Biochemist: Our target is the C-terminal domain of a transcription-repair-coupling factor from an unclassified Candidatus Rokubacteria, a kind of protein that links stalled transcription to DNA repair. The binder is a 76-residue minibinder.
Target sequence: MVGIRRVGAPRFEQGDGRLLIHLKLNRQPEAAWIQYFKTHALSAPLTGAKVTADRRELTVEVPPRSNLGELVTALDCFIECANLLSPGPRRPATPRSVPAGG
Starting binder: LIEEFRRVVEEKGADSEEARRKIREILEANLDEVDEEMIENAISILRGMKKEAAPLFMMAFIRVYERARRERRARQ

Co-folded model of the target and the binder:
Amino acid sequence: MVGIRRVGAPRFEQGDGRLLIHLKLNRQPEAAWIQYFKTHALSAPLTGAKVTADRRELTVEVPPRSNLGELVTALDCFIECANLLSPGPRRPATPRSVPAGG
Amino acid sequence: LIEEFRRVVEEKGADSEEARRKIREILEANLDEVDEEMIENAISILRGMKKEAAPLFMMAFIRVYERARRERRARQ
Repeated sequence: MVGIRRVGAPRFEQGDGRLLIHLKLNRQPEAAWIQYFKTHALSAPLTGAKVTADRRELTVEVPPRSNLGELVTALDCFIECANLLSPGPRRPATPRSVPAGG
Repeated sequence: LIEEFRRVVEEKGADSEEARRKIREILEANLDEVDEEMIENAISILRGMKKEAAPLFMMAFIRVYERARRERRARQ
């Protein structure tokens, strides 16, 4: 199973003193993945952000920011952080073998 | 490299010269194209993060840029 990835360009909506960022994903993320993503997004430079996941789309609502490139980079990084924290997709089913360390 | 980076962030902060040097070293060891904008982006994001998340973030940052480069080359 391929890790979660953003596909295409993010969509931005500004209004009512808030910025909405819509990210299309390559597949629907698992609930655990969503929790890992929220952990980093809410505890990092996106403090005060609201994160909604619906099927293949993440919507992130933040206070207005001037550096949208940095914001997109941060979101991509948090997606990858959640991937790294999630159990790997499709490992060979070896009952007694669990990769040590690393 | 990355474990030493965690200590530098804990002791000196993410926007210290020591952290900047370590970030450059980590990025140059893993990526072909490293410029000051990339380094500034990493520092800016790290400044707002919890210190214990710094190693994970650096690994993620590298993978994001590496993937973007691969996708650009595939389209050319």
What does the site look like?

Structural biologist: It is mostly helical. The target's Cys77, Phe78, Cys81, Leu84 and Leu85 offer a greasy surface, with acidic Glu70, Asp76 and Glu80 around it and basic Arg5 in a loop nearby. The binder meets it with helix 3, helix 4 and the loop between them. The structures are models, and whether each change helps or hurts binding is a computed prediction that no experiment has checked.

Biochemist: Round one is Arg67Tyr/Glu71Gln, on the binder's helix 4. What happens?

Structural biologist: The pair ranks worse, so the start remains the best design so far. Arg67 had a salt bridge with the target's Glu80 while lying against Arg5, and Glu71 had a salt bridge with Arg5. Tyr67 still touches Arg5, but Gln71 has no lasting contact. The likely cost is charge: neither new side chain can form an ion pair. We can't tell which change matters more.

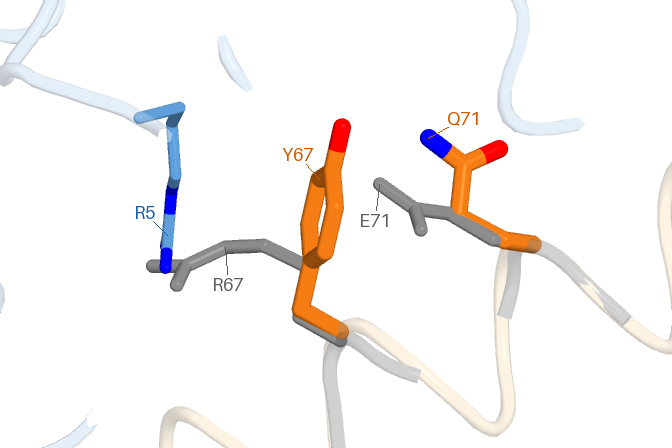
Close-up of Arg67Tyr/Glu71Gln, with the old side chains gray, the new ones orange and the target's Arg5 blue. Dashes in these pictures mark polar contacts in a single prediction; the discussion ignores those that don't recur across predictions.

Biochemist: Next, Met49Lys/Glu71Arg, the first in the loop before helix 4, the second on helix 4?

Structural biologist: Predicted affinity falls sharply, and the pair is dropped. Met49 sat against the target's Pro45 and Phe78, and Glu71 paired with Arg5. The model can't place the variant reliably, so its new contacts are unknown. Charge is a plausible culprit, since Lys49 would meet a greasy patch and Arg71 would face another arginine.

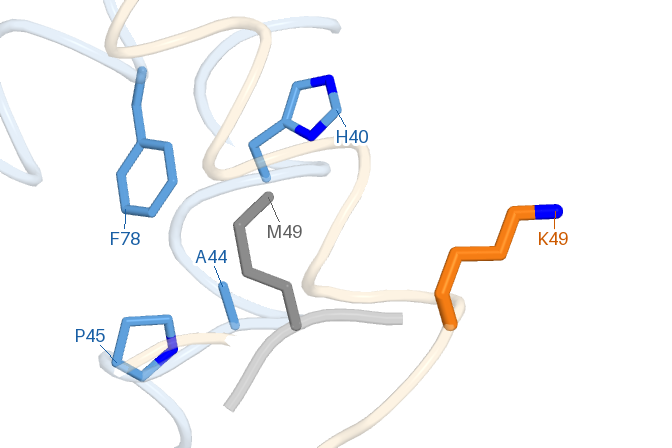
Close-up of Met49Lys, laid onto the earlier design's pose, with the target's His40, Ala44, Pro45 and Phe78.

Biochemist: What about Phe61Trp alone, on helix 4?

Structural biologist: It is predicted to destabilize the complex, and Phe61 stays. Both side chains rest on the target's Cys77. Elsewhere the binder's Val64 gains Glu80, while Met59 loses Leu84. Perhaps the larger ring fits less comfortably, but the contacts give only a weak explanation.

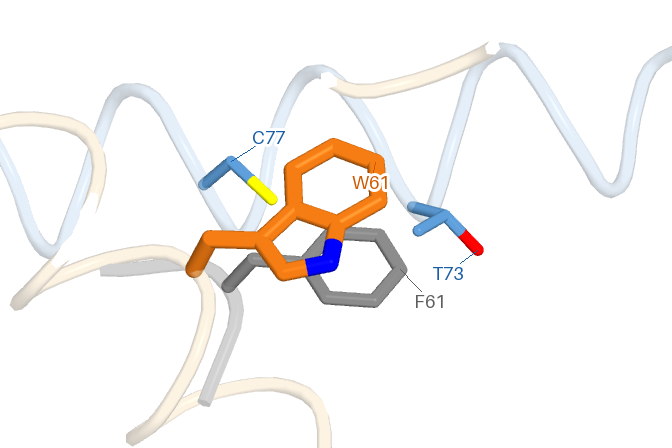
Close-up of Phe61Trp, with the target's Thr73 and Cys77.

Biochemist: And Met49Trp, back in the loop?

Structural biologist: Predicted affinity hardly moves, so the start is kept. Trp49 holds on to the target's Phe78, gives up Pro45 and reaches Cys77 and Cys81, while the binder's Ala60 loses Cys81. One greasy side chain seems to stand in for another, with gains and losses roughly cancelling.

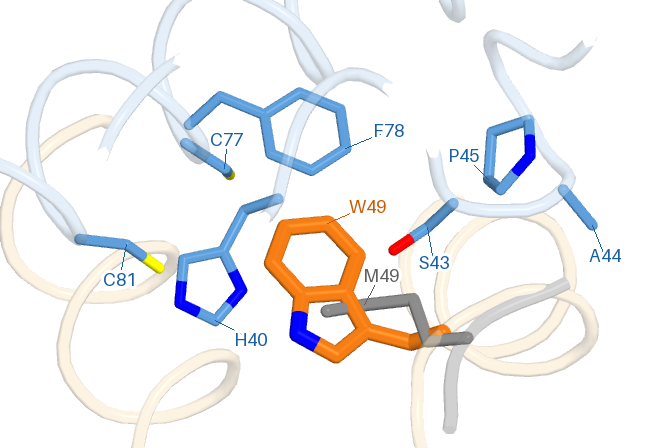
Close-up of Met49Trp, with target residues including Pro45, Cys77, Phe78 and Cys81.

Biochemist: Now Glu36Leu/Ala53Glu, on helices 3 and 4?

Structural biologist: This pair ranks better and becomes the best design so far. Leu36, like Glu36, has no steady contact with the target. At 53, a faint touch on His40 becomes a faint touch on Ser43 and Ala44. The clearer difference is at the binder's unchanged Asn41, which now hydrogen-bonds to Thr73 and to the backbone of Gly69, and lies against Glu70. Those polar contacts may account for the gain, though how the two changes bring them about isn't clear.

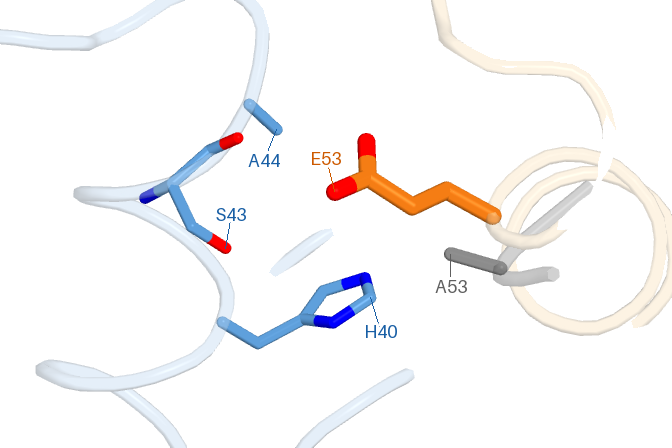
Close-up of Ala53Glu, with the target's His40, Ser43 and Ala44.

Biochemist: On that background, Glu10Arg in helix 1?

Structural biologist: Predicted affinity rises again, and Arg10 is carried forward. Neither side chain has a steady target contact, and the contacts offer no reason for the gain.

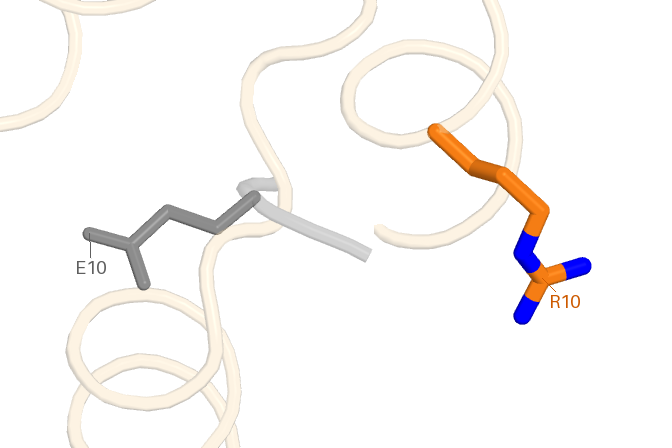
Close-up of Glu10Arg, with no target residue close enough to be drawn.

Biochemist: Then Leu56Phe/Ala60Met/Arg67Glu, all on helix 4?

Structural biologist: The trio ranks far worse and is rejected. Phe56 keeps the target's Cys81 and Leu85 but loses Leu84, which Met60 picks up while keeping Ala60's contacts with Cys77, Glu80 and Cys81. Glu67 loses everything Arg67 had, on Arg5 and Glu80 alike. Swapping a positive charge for a negative one beside Glu80 probably hurts, but the three effects can't be separated.

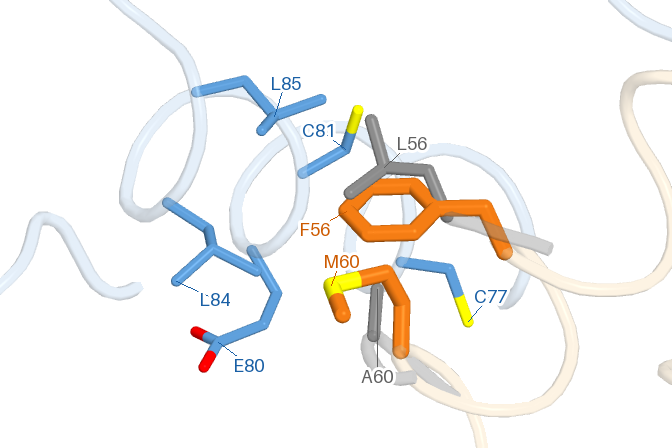
Close-up of Leu56Phe/Ala60Met, with the target's Cys77, Glu80, Cys81, Leu84 and Leu85.

Biochemist: Phe57Ile/Phe61Leu/Arg63Pro, also on helix 4?

Structural biologist: It is predicted to destabilize the complex badly, so Arg10's design stands. Ile57 keeps the target's Cys77 but loses Phe78; Leu61 keeps Cys77 but loses Thr73. Pro63 still touches Glu80, without Arg63's salt bridge or its contact with Leu84. The binder also shifts, and Asn41 loses its hydrogen bonds. Proline tends to disrupt helices, which may be part of the trouble.

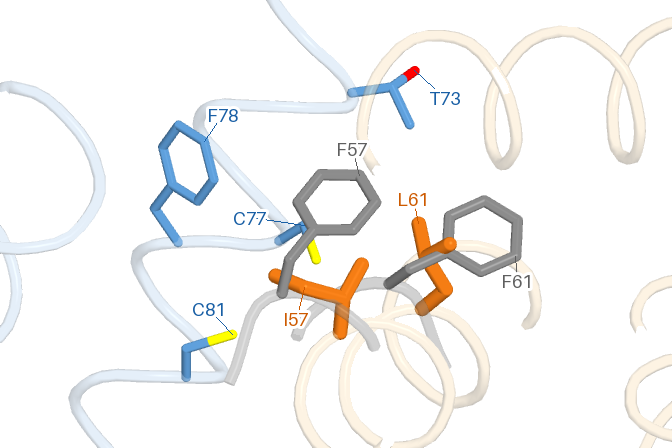
Close-up of Phe57Ile/Phe61Leu, with the target's Thr73, Cys77, Phe78 and Cys81.

Biochemist: Met49Thr/Phe61Val, in the loop and helix 4?

Structural biologist: Predicted affinity drops a long way, and neither change is kept. Met49 was touching the target's Phe78; Thr49 has no steady contact. Val61 keeps Cys77 but not Thr73, and Ala60 loses Cys81. Both replacements are smaller, so less greasy surface is probably buried.

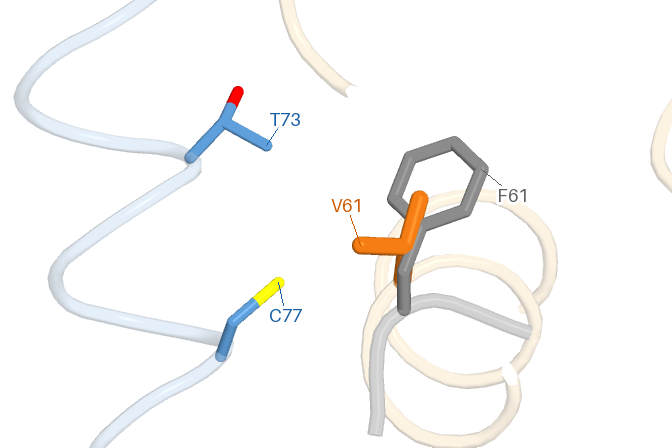
Close-up of Phe61Val, with the target's Thr73 and Cys77.

Biochemist: Leu56Trp/Ala60Asn, on helix 4?

Structural biologist: Far worse again, and set aside. Leu56 covered the target's Cys81, Leu84 and Leu85, while Ala60 nestled against Cys77, Glu80 and Cys81. The variant's placement is too uncertain to read its contacts. Extra bulk at 56 and a polar group at 60 may both suit this greasy surface poorly.

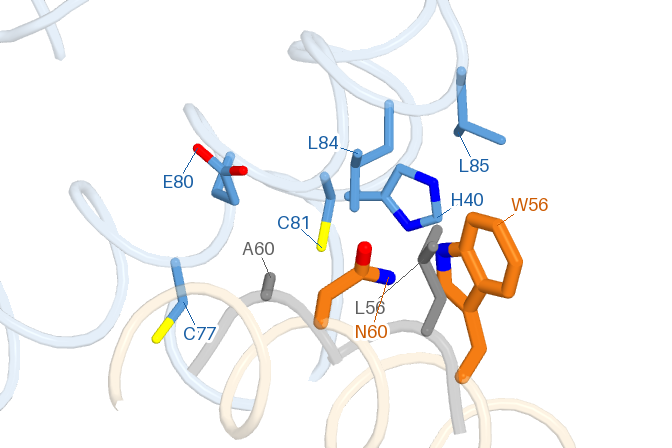
Close-up of Leu56Trp/Ala60Asn, with target residues including Cys77, Cys81, Leu84 and Leu85.

Biochemist: Ile45Arg/Arg63Ile puts a charge on helix 3 and removes one from helix 4. How does it do?

Structural biologist: It ranks far worse, so both originals stay. Ile45 touched the target's Pro45, Glu70, Thr73 and Ala74. Arg45 keeps only Glu70, now with a salt bridge. Ile63 still covers Glu80 and Leu84 but loses its own salt bridge with Glu80. The pose shifts: Asn41 loses its contacts, while the binder's Phe5, Arg6 and Met59 reach Leu84. The new ion pair apparently doesn't make up for the lost greasy contact.

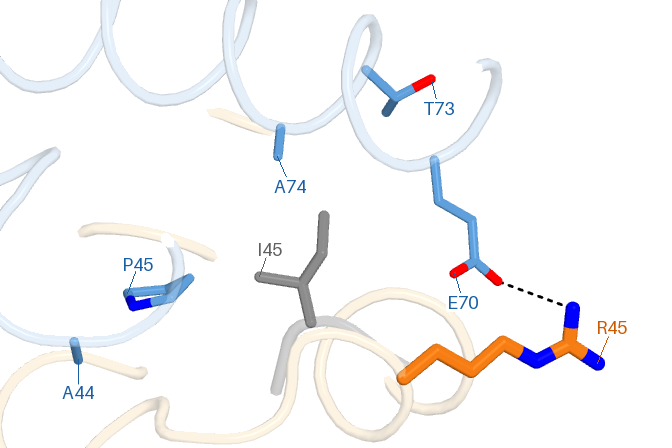
Close-up of Ile45Arg, with the target's Ala44, Pro45, Glu70, Thr73 and Ala74.

Biochemist: Glu17Arg/Leu27Arg/Tyr65Phe, two on helix 2 and one on helix 4?

Structural biologist: Predicted affinity rises, and all three join the best design so far. None of these positions has a steady target contact before or after. The one contact gained is a salt bridge between the binder's Glu71 and the target's Arg5, which may contribute. Nothing shows which change deserves credit.

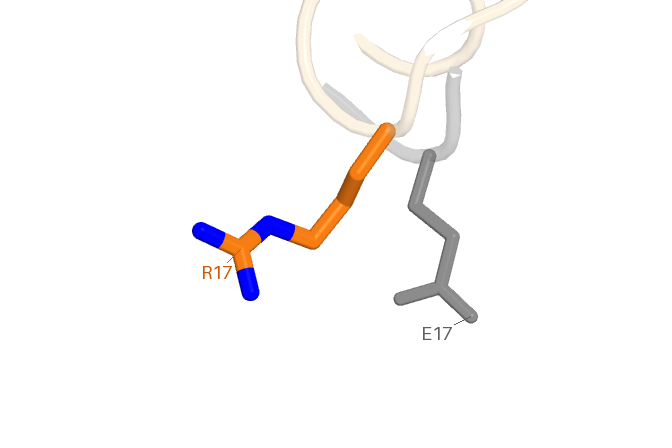
Close-up of Glu17Arg, with no target residue close enough to be drawn.

Biochemist: Glu53Arg/Ala60His/Arg67Asn, on helix 4?

Structural biologist: The trio is predicted to destabilize the complex strongly, and is dropped. Arg53 actually gains contacts, touching the target's Cys77 and forming a salt bridge with Asp76. But His60 gives up Cys77 and Glu80 for Phe78, keeping Cys81, and Asn67 loses all of Arg67's contacts. The binder also takes up a different pose. Losing the positive charge at 67 is one likely cost.

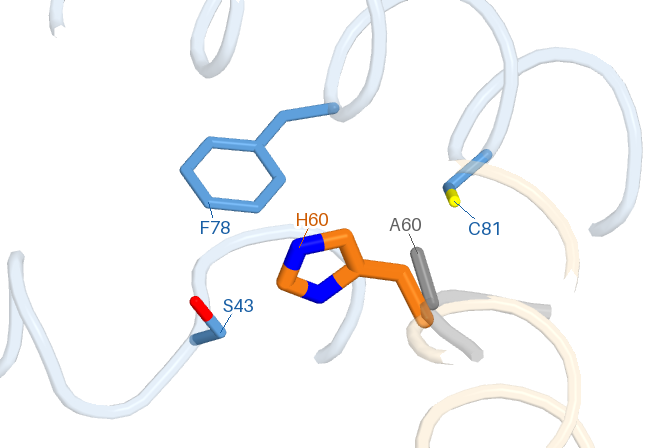
Close-up of Ala60His, with the target's Ser43, Phe78 and Cys81.

Biochemist: Ile45Glu by itself, on helix 3?

Structural biologist: This single change ranks far worse, so Ile45 stays. Glu45 keeps the target's Pro45 and Ala74, loses Thr73, and sits near Glu70, which carries the same charge. That repulsion, in place of a greasy contact, is the likely reason.

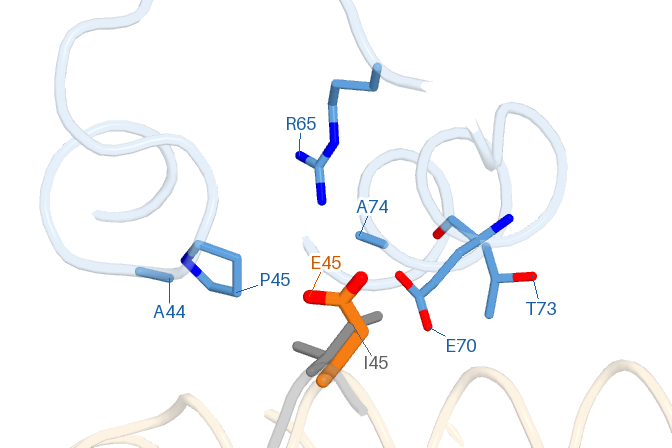
Close-up of Ile45Glu, with target residues including Pro45, Glu70, Thr73 and Ala74.

Biochemist: Ile45Asp/Ala60Gly, on helices 3 and 4?

Structural biologist: Predicted affinity falls steeply, and the pair is rejected. Asp45 gains a hydrogen bond to the backbone of the target's Ala74 but loses Thr73 and again brings a negative charge near Glu70. Gly60 leaves only faint contact with Cys77, Glu80 and Cys81. Repulsion at 45 probably contributes, though glycine's share is unknown.

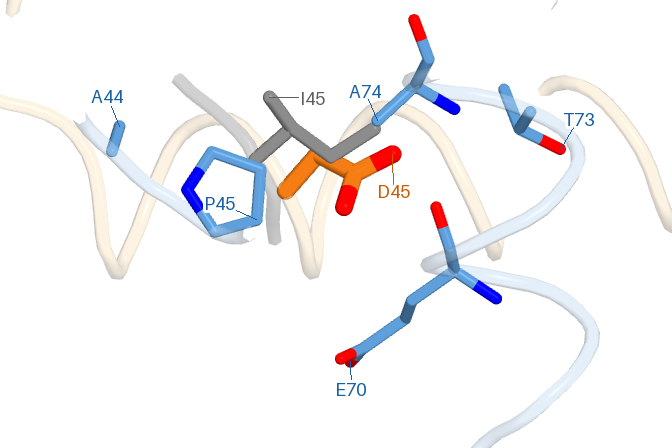
Close-up of Ile45Asp, with the target's Ala44, Pro45, Glu70, Thr73 and Ala74.

Biochemist: And Asn41Asp/Ala60Val/Arg67Asp, the first on helix 3, the others on helix 4?

Structural biologist: Far worse, so the best design so far is unchanged. Asp41 keeps its hydrogen bond to the target's Thr73 but loses the one to Gly69's backbone. Val60 keeps all of Ala60's contacts. Asp67 pairs with Arg5 but gives up the salt bridge with Glu80. Added negative charge near Glu70 and Glu80 may be to blame, but the changes can't be untangled.

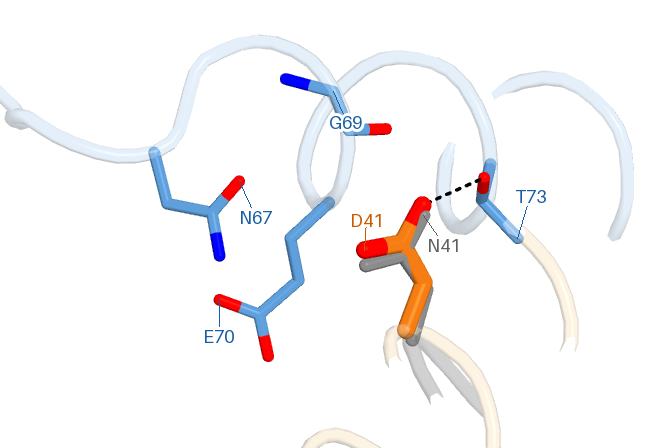
Close-up of Asn41Asp, with the target's Asn67, Gly69, Glu70 and Thr73.

Biochemist: So which design finishes on top?

Structural biologist: The one carrying Glu10Arg, Glu17Arg, Leu27Arg, Glu36Leu, Ala53Glu and Tyr65Phe, which ranks far better than the start.
Final binder: LIEEFRRVVREKGADSREARRKIREIREANLDEVDLEMIENAISILRGMKKEEAPLFMMAFIRVFERARRERRARQ

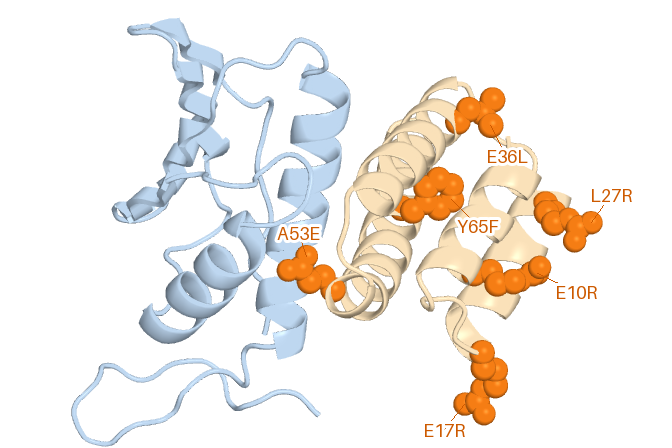
The whole final complex, with the target pale blue, the binder pale orange and the side chains that differ from the start shown as orange spheres.

Biochemist: What does this target want from a binder?

Structural biologist: The predictions favor a greasy core with charges matched around it. Position 45 wants a greasy side chain such as isoleucine: Glu alone is strongly disfavored, and Arg and Asp fail in combinations. Position 61 favors Phe; Trp alone is worse, and Leu and Val appear only in losing combinations. Met49 can become Trp at little cost, while Lys and Thr there come with large losses. Leu56 and Phe57 cover the greasy surface too, and small Ala60 looks hard to replace, though their variants were never tried alone.

Around that core, the predictions favor Arg63 and Arg67 for the target's Glu80, Glu71 for Arg5, and Asn41 for hydrogen bonds to Thr73 and Gly69. That advice is also less certain, because those changes always came with others. Avoid negative charge facing Glu70, and be wary of proline within helix 4. Finally, positions away from the interface deserve attention: Glu10Arg helps on its own in the predictions, even though its contacts don't show why.